Designing a minibinder against a rhodanese-related sulfurtransferase

A loop serine offers hydrogen bonds at this site on a rhodanese-related sulfurtransferase, with a helix just beyond it and a proline-lined patch nearby. Our binder is a 92-residue helical protein. Every structure and binding outcome here is computed, not measured.

The target sequence: MTDRTPSAAAAQPAVDLSLEDAGALAPLVTPQDAATRIADGAFHIDVRSETGRATAGTIPGATAVDRNELDALFDQASAQKLPAAKGLDTPIVVSCGSVRGSGPVAAVLRDKGYTDVVHVEGGFDGWKQAGLPTDPPGGSINQKAGQPS

The starting binder: SIMDIIRKFAKIFIKLFPEIKDVDKLLELLMDFRDFINVDDDEYAEKIINLYTDELIKKFKIDPKKRKEIKKLFKELYEEAKREFRRMRRRQ

Backbone model:
């Protein structure tokens, strides 16, 4: 008999879906609506791989989240739960390179009971085209003194 | 660049698999692959390589007997991207 599948399996990219269908996996907002939610205190997560962020650039203020660790980072009973995910009513905005990446993650978070989870139309390129803040690839200023790369 | 690697492998795929008629759909798939690989996690990379191998076969209706060949190309793409990413990291 089947044990419950780990969230990691459900969070993998929806490679078989159109952008329209992947977008519909969870509530979808424009980059401008996402920015308003974030300014109002929503927890913004970036679920692109390290390679994706290193290639295309990062989103200042977003927390990088490994889609394979959603149980550890978001389950209310987890000792490793992110502090910014304060409770199930925490507003969350999910960004990826496209909705094929963000949709499955947003859907998993909603299945965990988070009631206000949206993802962003147009992915990272749409975010950038909307004029919203990004850092260029390799341009992040390290905050720790004396740490070479 | 990693985009140069993607374009290189797109040409190889088209040359080797005549079933691939839609170049834009192939490029979309390869660019998605780029966004999901983690060059420091070979176990996860293997899962993603298998996922994209199977999706390419399904999307273009390629003979399943060619799976090993296709997987090898995705592994080579991953290894080239891994080397390029590590080169970029050393310069930063």

That serine is the target's S49, and it hydrogen bonds with D35 on the binder's second helix. Each variant below is compared with the reference, meaning the best design so far.

What would you expect from F36V, D40L and E55S together? Weaker binding is predicted, and the variant has no reliable pose. In the reference, F36 nestles among target P13, R67, C96 and G101, a space valine probably underfills. But the variant also removes loop residue D40's charge near target E50 and shortens E55, which touches target V15 and D16, so the cause is uncertain.

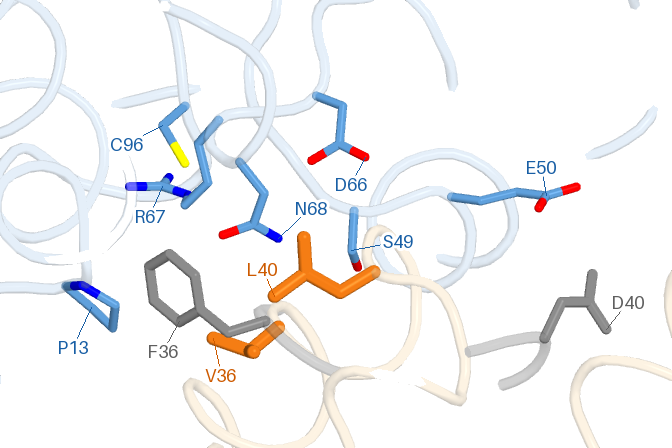
F36V and D40L overlaid on the reference pose, with old side chains gray, new ones orange and target residues, including P13, E50 and R67, blue. Here and below, any dashes link polar atoms that lie close in one sampled model; the description keeps to bonds found in a majority of the models.

Is F85Y an upgrade? No, it is a predicted downgrade. On the binder's fourth helix, F85 rests against target E50, T51 and A54. Tyrosine's added hydroxyl may be hard to accommodate there, though there is no dependable pose to check.

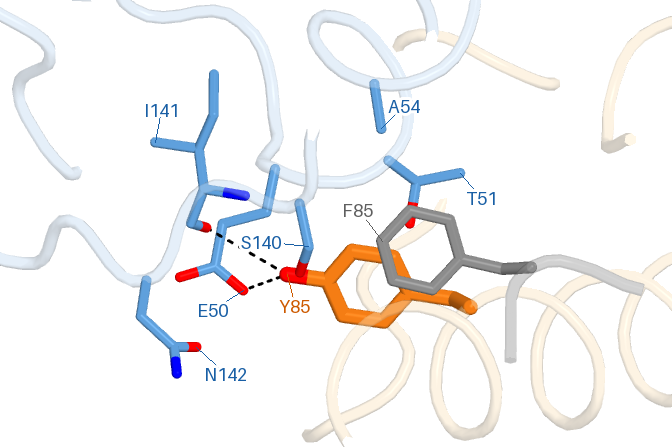
F85Y beside target E50, T51 and A54.

Would D32Y, E55V and Q92Y hurt the binder's grip? Yes, they are expected to weaken it, and the placement becomes uncertain. Tyrosine cannot reproduce D32's salt bridge with target R100, but changing E55 beside target V15 and D16, or the terminal Q92 beside target G138, could also matter.

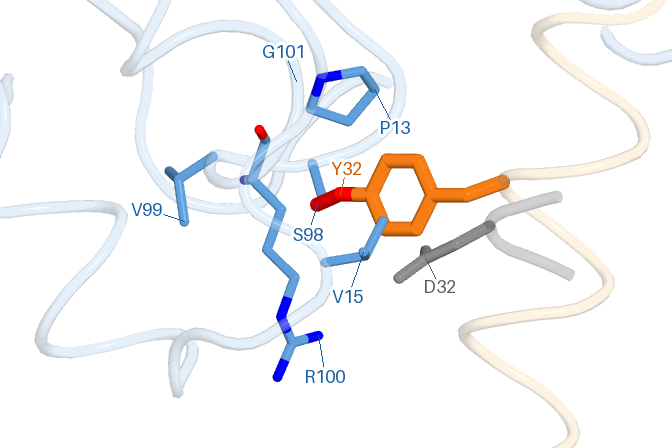
D32Y near target S98, V99 and R100.

Does the R34L variant bind more tightly or more loosely than the reference? More loosely, in the prediction. R34, on the binder's second helix, only grazes target S49, T51, G52 and T55. With contacts so faint and no trustworthy pose for the variant, the loss goes unexplained.

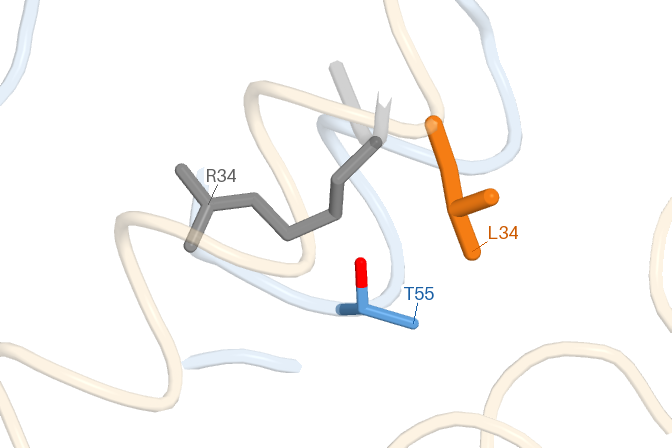
R34L near target T55.

True or false: R34Y with F85V would outperform the reference. True, by a large predicted margin. Y34 lies against target T51 and makes backbone hydrogen bonds with S49, T51 and G52. The smaller V85 still touches target E50 and T51 but no longer reaches A54.

Perhaps a ring at 34 and less bulk at 85 seat the binder better, though we cannot separate their effects. The gain comes despite lost contacts, including D32's salt bridge with target R100. Both mutations carry forward.

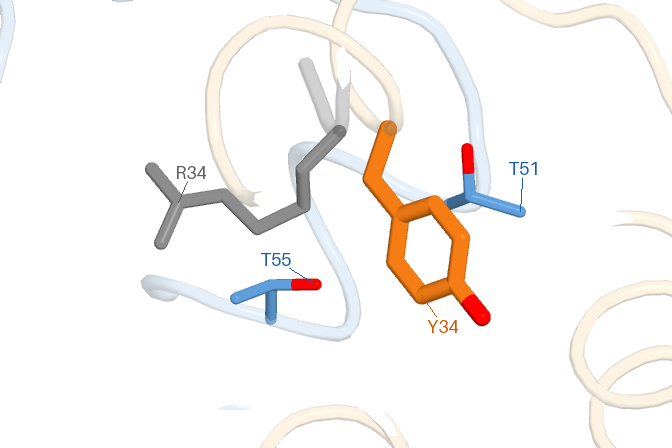
R34Y beside target T51 and T55.

What should we expect from V23D, F36H and E46K? Much weaker predicted binding, with no settled pose. Neither V23 nor E46 holds a steady target contact, so suspicion falls on putting a more polar ring among target P13, R67, C96 and G101. The other mutations might also disturb the binder's own helices.

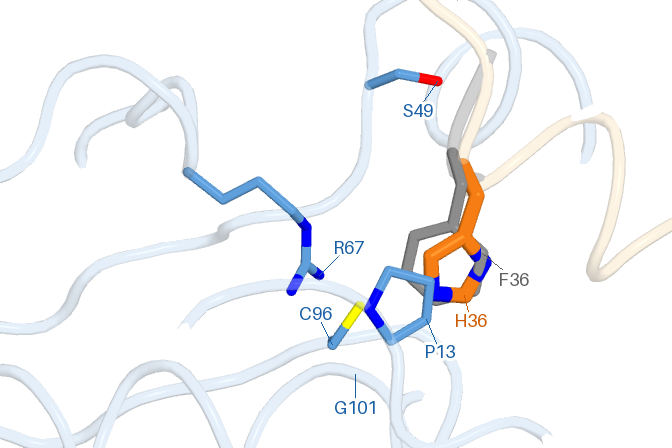
F36H overlaid on the reference pose, near target P13, R67, C96 and G101.

Is the combination of I6T, D35E and L51F an upgrade? No, it is modelled as a downgrade. E35 gains a salt bridge with target R48 and a hydrogen bond to G97, F51 keeps leucine's contact with target V15, and T6 gives up a faint touch on target T55.

However, the binder shifts, losing backbone bonds from positions 35 and 37 to target S49, while F36 leaves target R67 and C96 for V15 and R100. The new contacts seem not to repay those lost.

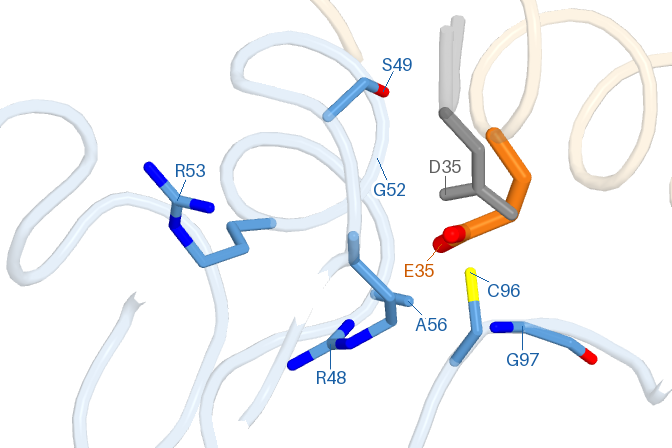
D35E among target R48, S49 and G97.

Would Y44L, L51F and Q92L hurt the grip? Yes, the predicted loss is large, and no convincing pose emerges. On the binder's third helix, Y44 meets target N68 and L51 meets target V15, while terminal Q92 hardly reaches the target. Reshaping that helix face is a plausible cause.

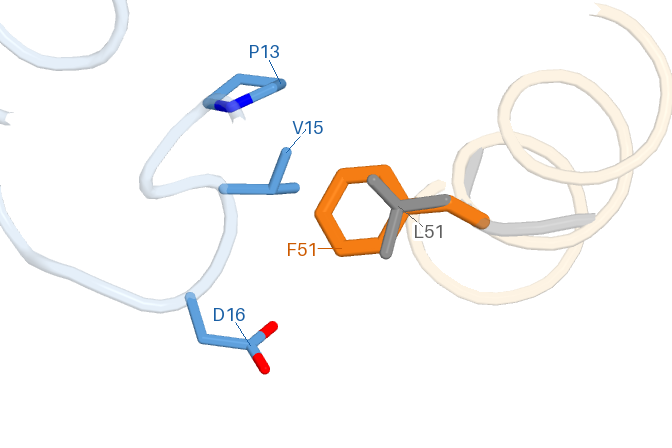
L51F overlaid on the reference pose, near target P13, V15 and D16.

Does Y44K make binding tighter or looser? Much looser, according to the prediction. Lysine touches target N68 just as tyrosine does, so the contacts do not explain the drop. A flexible chain may simply be a poor substitute for a broad ring.

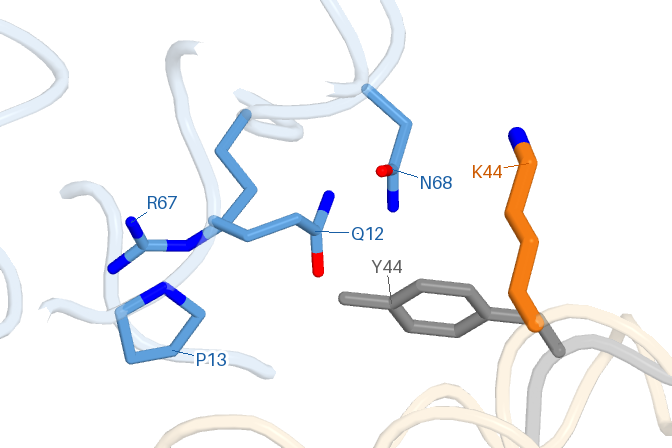
Y44K beside target Q12, P13, R67 and N68.

True or false: M31L, D35E and F36E together would beat the reference. False, they are predicted to do far worse, with no clear placement. M31 only brushes target T55, but D35 bonds to target S49 and F36 occupies the patch by target P13 and C96. Burying a charge in place of that ring is probably costly, though it is not tested alone.

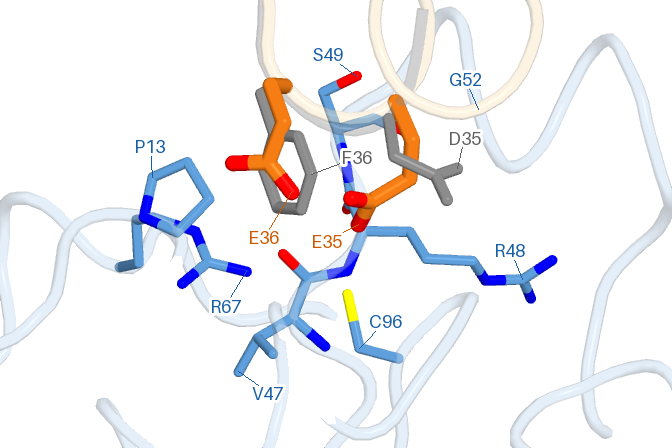
D35E and F36E overlaid on the reference pose, near target R48, S49, R67 and C96.

What would you expect from Y34F? Expect stronger binding. Phenylalanine keeps the contact with target T51 and the backbone bonds to S49, T51 and G52, while binder I37 regains its contact with T51. The hydroxyl appears unnecessary, and may carry a cost if shielded from water. F34 joins the reference.

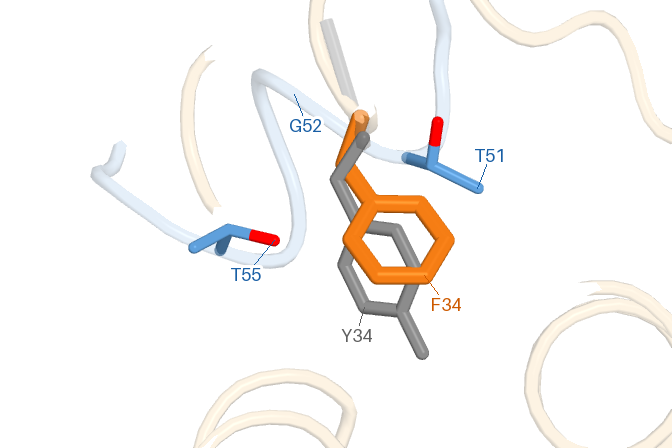
Y34F beside target T51, G52 and T55.

Are Y44R, E55D and I57L an upgrade? More of a sidegrade, with predicted binding about the same. R44 keeps target N68 but loses tyrosine's contacts with Q12, D55 still touches target V15, and position 57 has no steady partner. Elsewhere, binder K58 gains a salt bridge with target D16, and F36 gains a backbone bond to target S49 as F34 loses one. Gains may offset losses, and the reference stays.

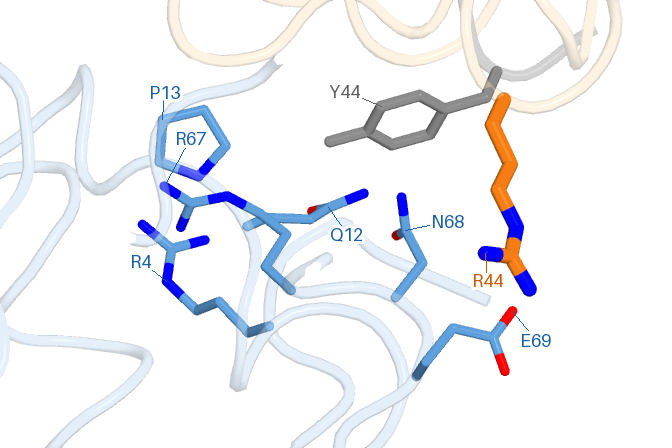
Y44R near target Q12, N68 and E69.

Would M31A hurt the grip? Yes, it sharply weakens predicted binding. Alanine on the binder's second helix still touches target T55, but binder I37 loses contact with target T51. Methionine's length may support the surrounding packing, although the visible change is small for such a drop.

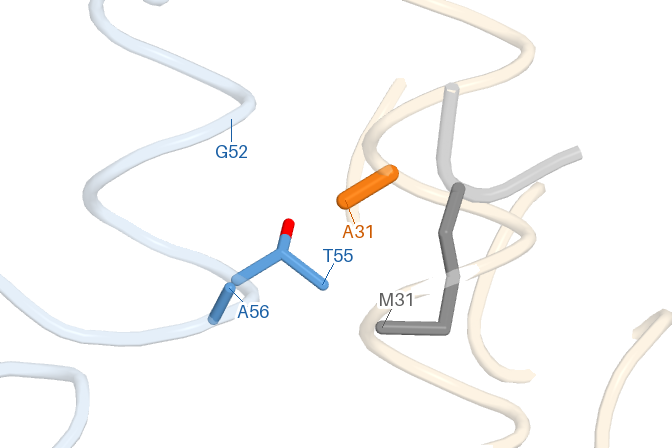
M31A beside target G52, T55 and A56.

Does a variant with M31Y, D35S and Y44H bind more tightly or more loosely? Far more loosely, as modelled. Y31 retains target T55, and S35 retains target R48 and S49. H44, however, gives up target Q12 and N68 and only skims V15, while binder I2 and M88 lose their hold on target T55 and A54, respectively. Any of these mutations could contribute.

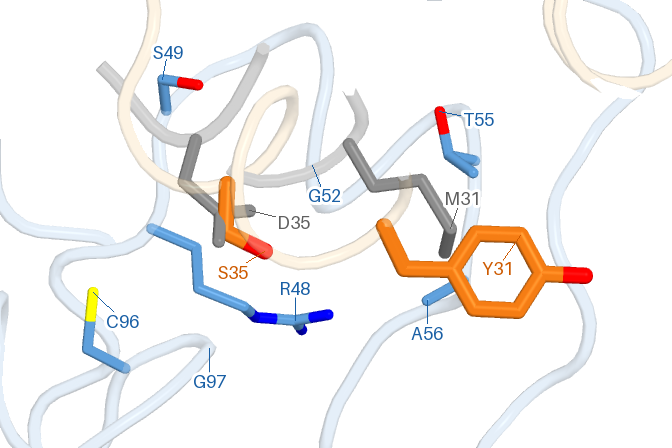
D35S and M31Y near target R48, S49 and T55.

True or false: I2L, L77A and V85I would outperform the reference. True, the prediction improves. On the binder's first helix, L2 keeps isoleucine's contacts with target A54 and T55, and position 77 has no steady target contact either way. I85 reaches target T51 as well as E50, where valine in the reference meets only E50. Its extra carbon may fill a gap, but the credit belongs to the set, and all three carry forward.

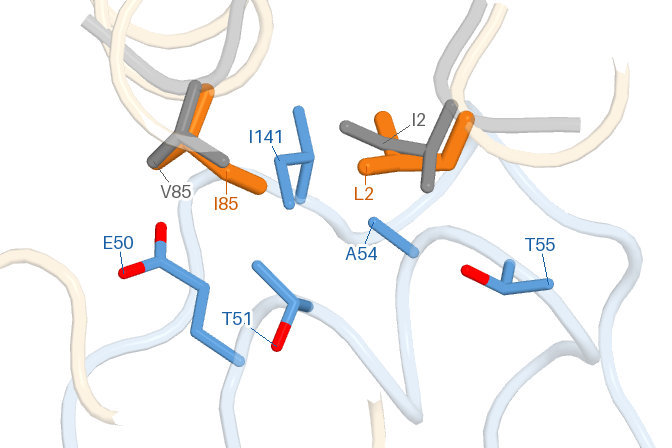
I2L and V85I beside target E50, T51, A54 and T55.

What would you expect from F34N? Weaker binding is the prediction. Asparagine adds hydrogen bonds to target T55 and the backbone of T51, but the backbone bond with G52 disappears, as does binder Y44's hydrogen bond to target Q12. The added polar contacts apparently cannot replace the ring's fit.

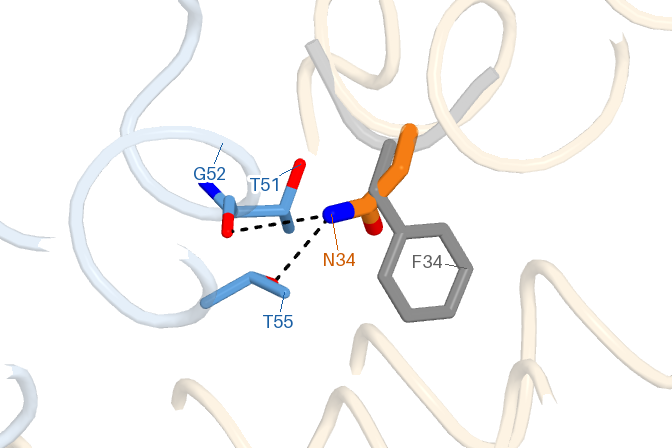
F34N beside target T51, G52 and T55.

Is I37S an upgrade? No, it is a large predicted downgrade. Serine in this binder loop preserves the backbone bond to target S49 but loses isoleucine's packing against T51, and binder F34 loses its backbone bond to that threonine too. The branched, nonpolar side chain probably helps hold its neighbours in place.

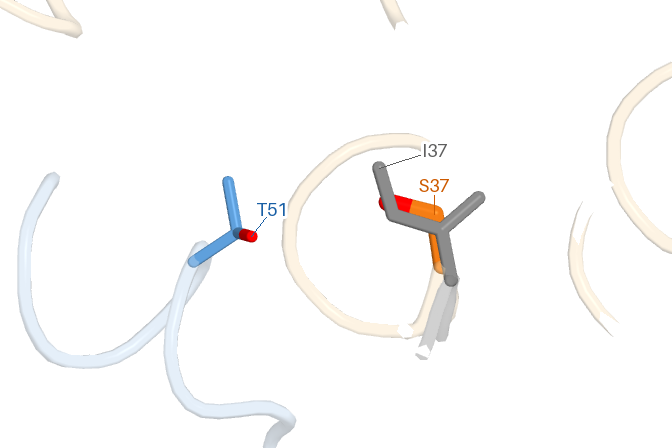
I37S beside target T51.

The best design overall differs from the start by I2L, R34F, L77A and F85I. It is predicted to bind far better, with a confidently modelled interface.

Its sequence: SLMDIIRKFAKIFIKLFPEIKDVDKLLELLMDFFDFINVDDDEYAEKIINLYTDELIKKFKIDPKKRKEIKKLFKEAYEEAKREIRRMRRRQ

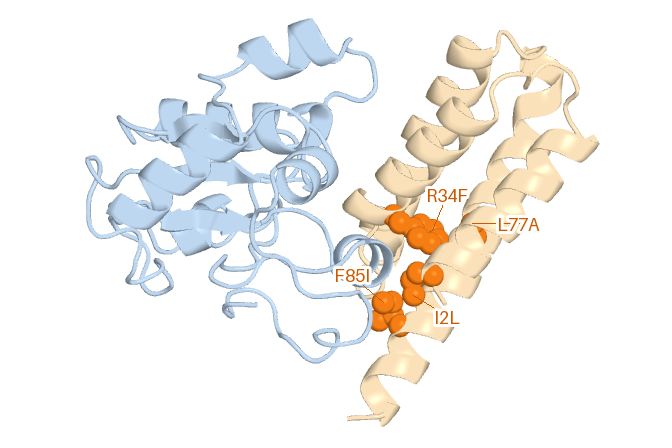
The final complex, with the target pale blue, the binder pale orange and side chains that differ from the start as orange spheres.

The predictions favor an interface built around binder positions 34 to 37, with backbone hydrogen bonds to target S49, T51 and G52. Phenylalanine does best of the residues tried at 34, and isoleucine clearly beats serine at 37. D35 beside target R48, and F36 among target P13, R67, C96 and G101, also look worth keeping, although their replacements all come with other mutations.

Around that core, the favored binder has methionine at 31, tyrosine at 44 against target Q12 and N68, and aliphatic side chains at 2 and 85 along the target helix from E50 to T55. The predictions discourage alanine at 31, lysine at 44, tyrosine at 85, and small or polar replacements for the core's nonpolar residues. They favor preserving close packing and the backbone bonds around target S49 over trading them for new polar contacts.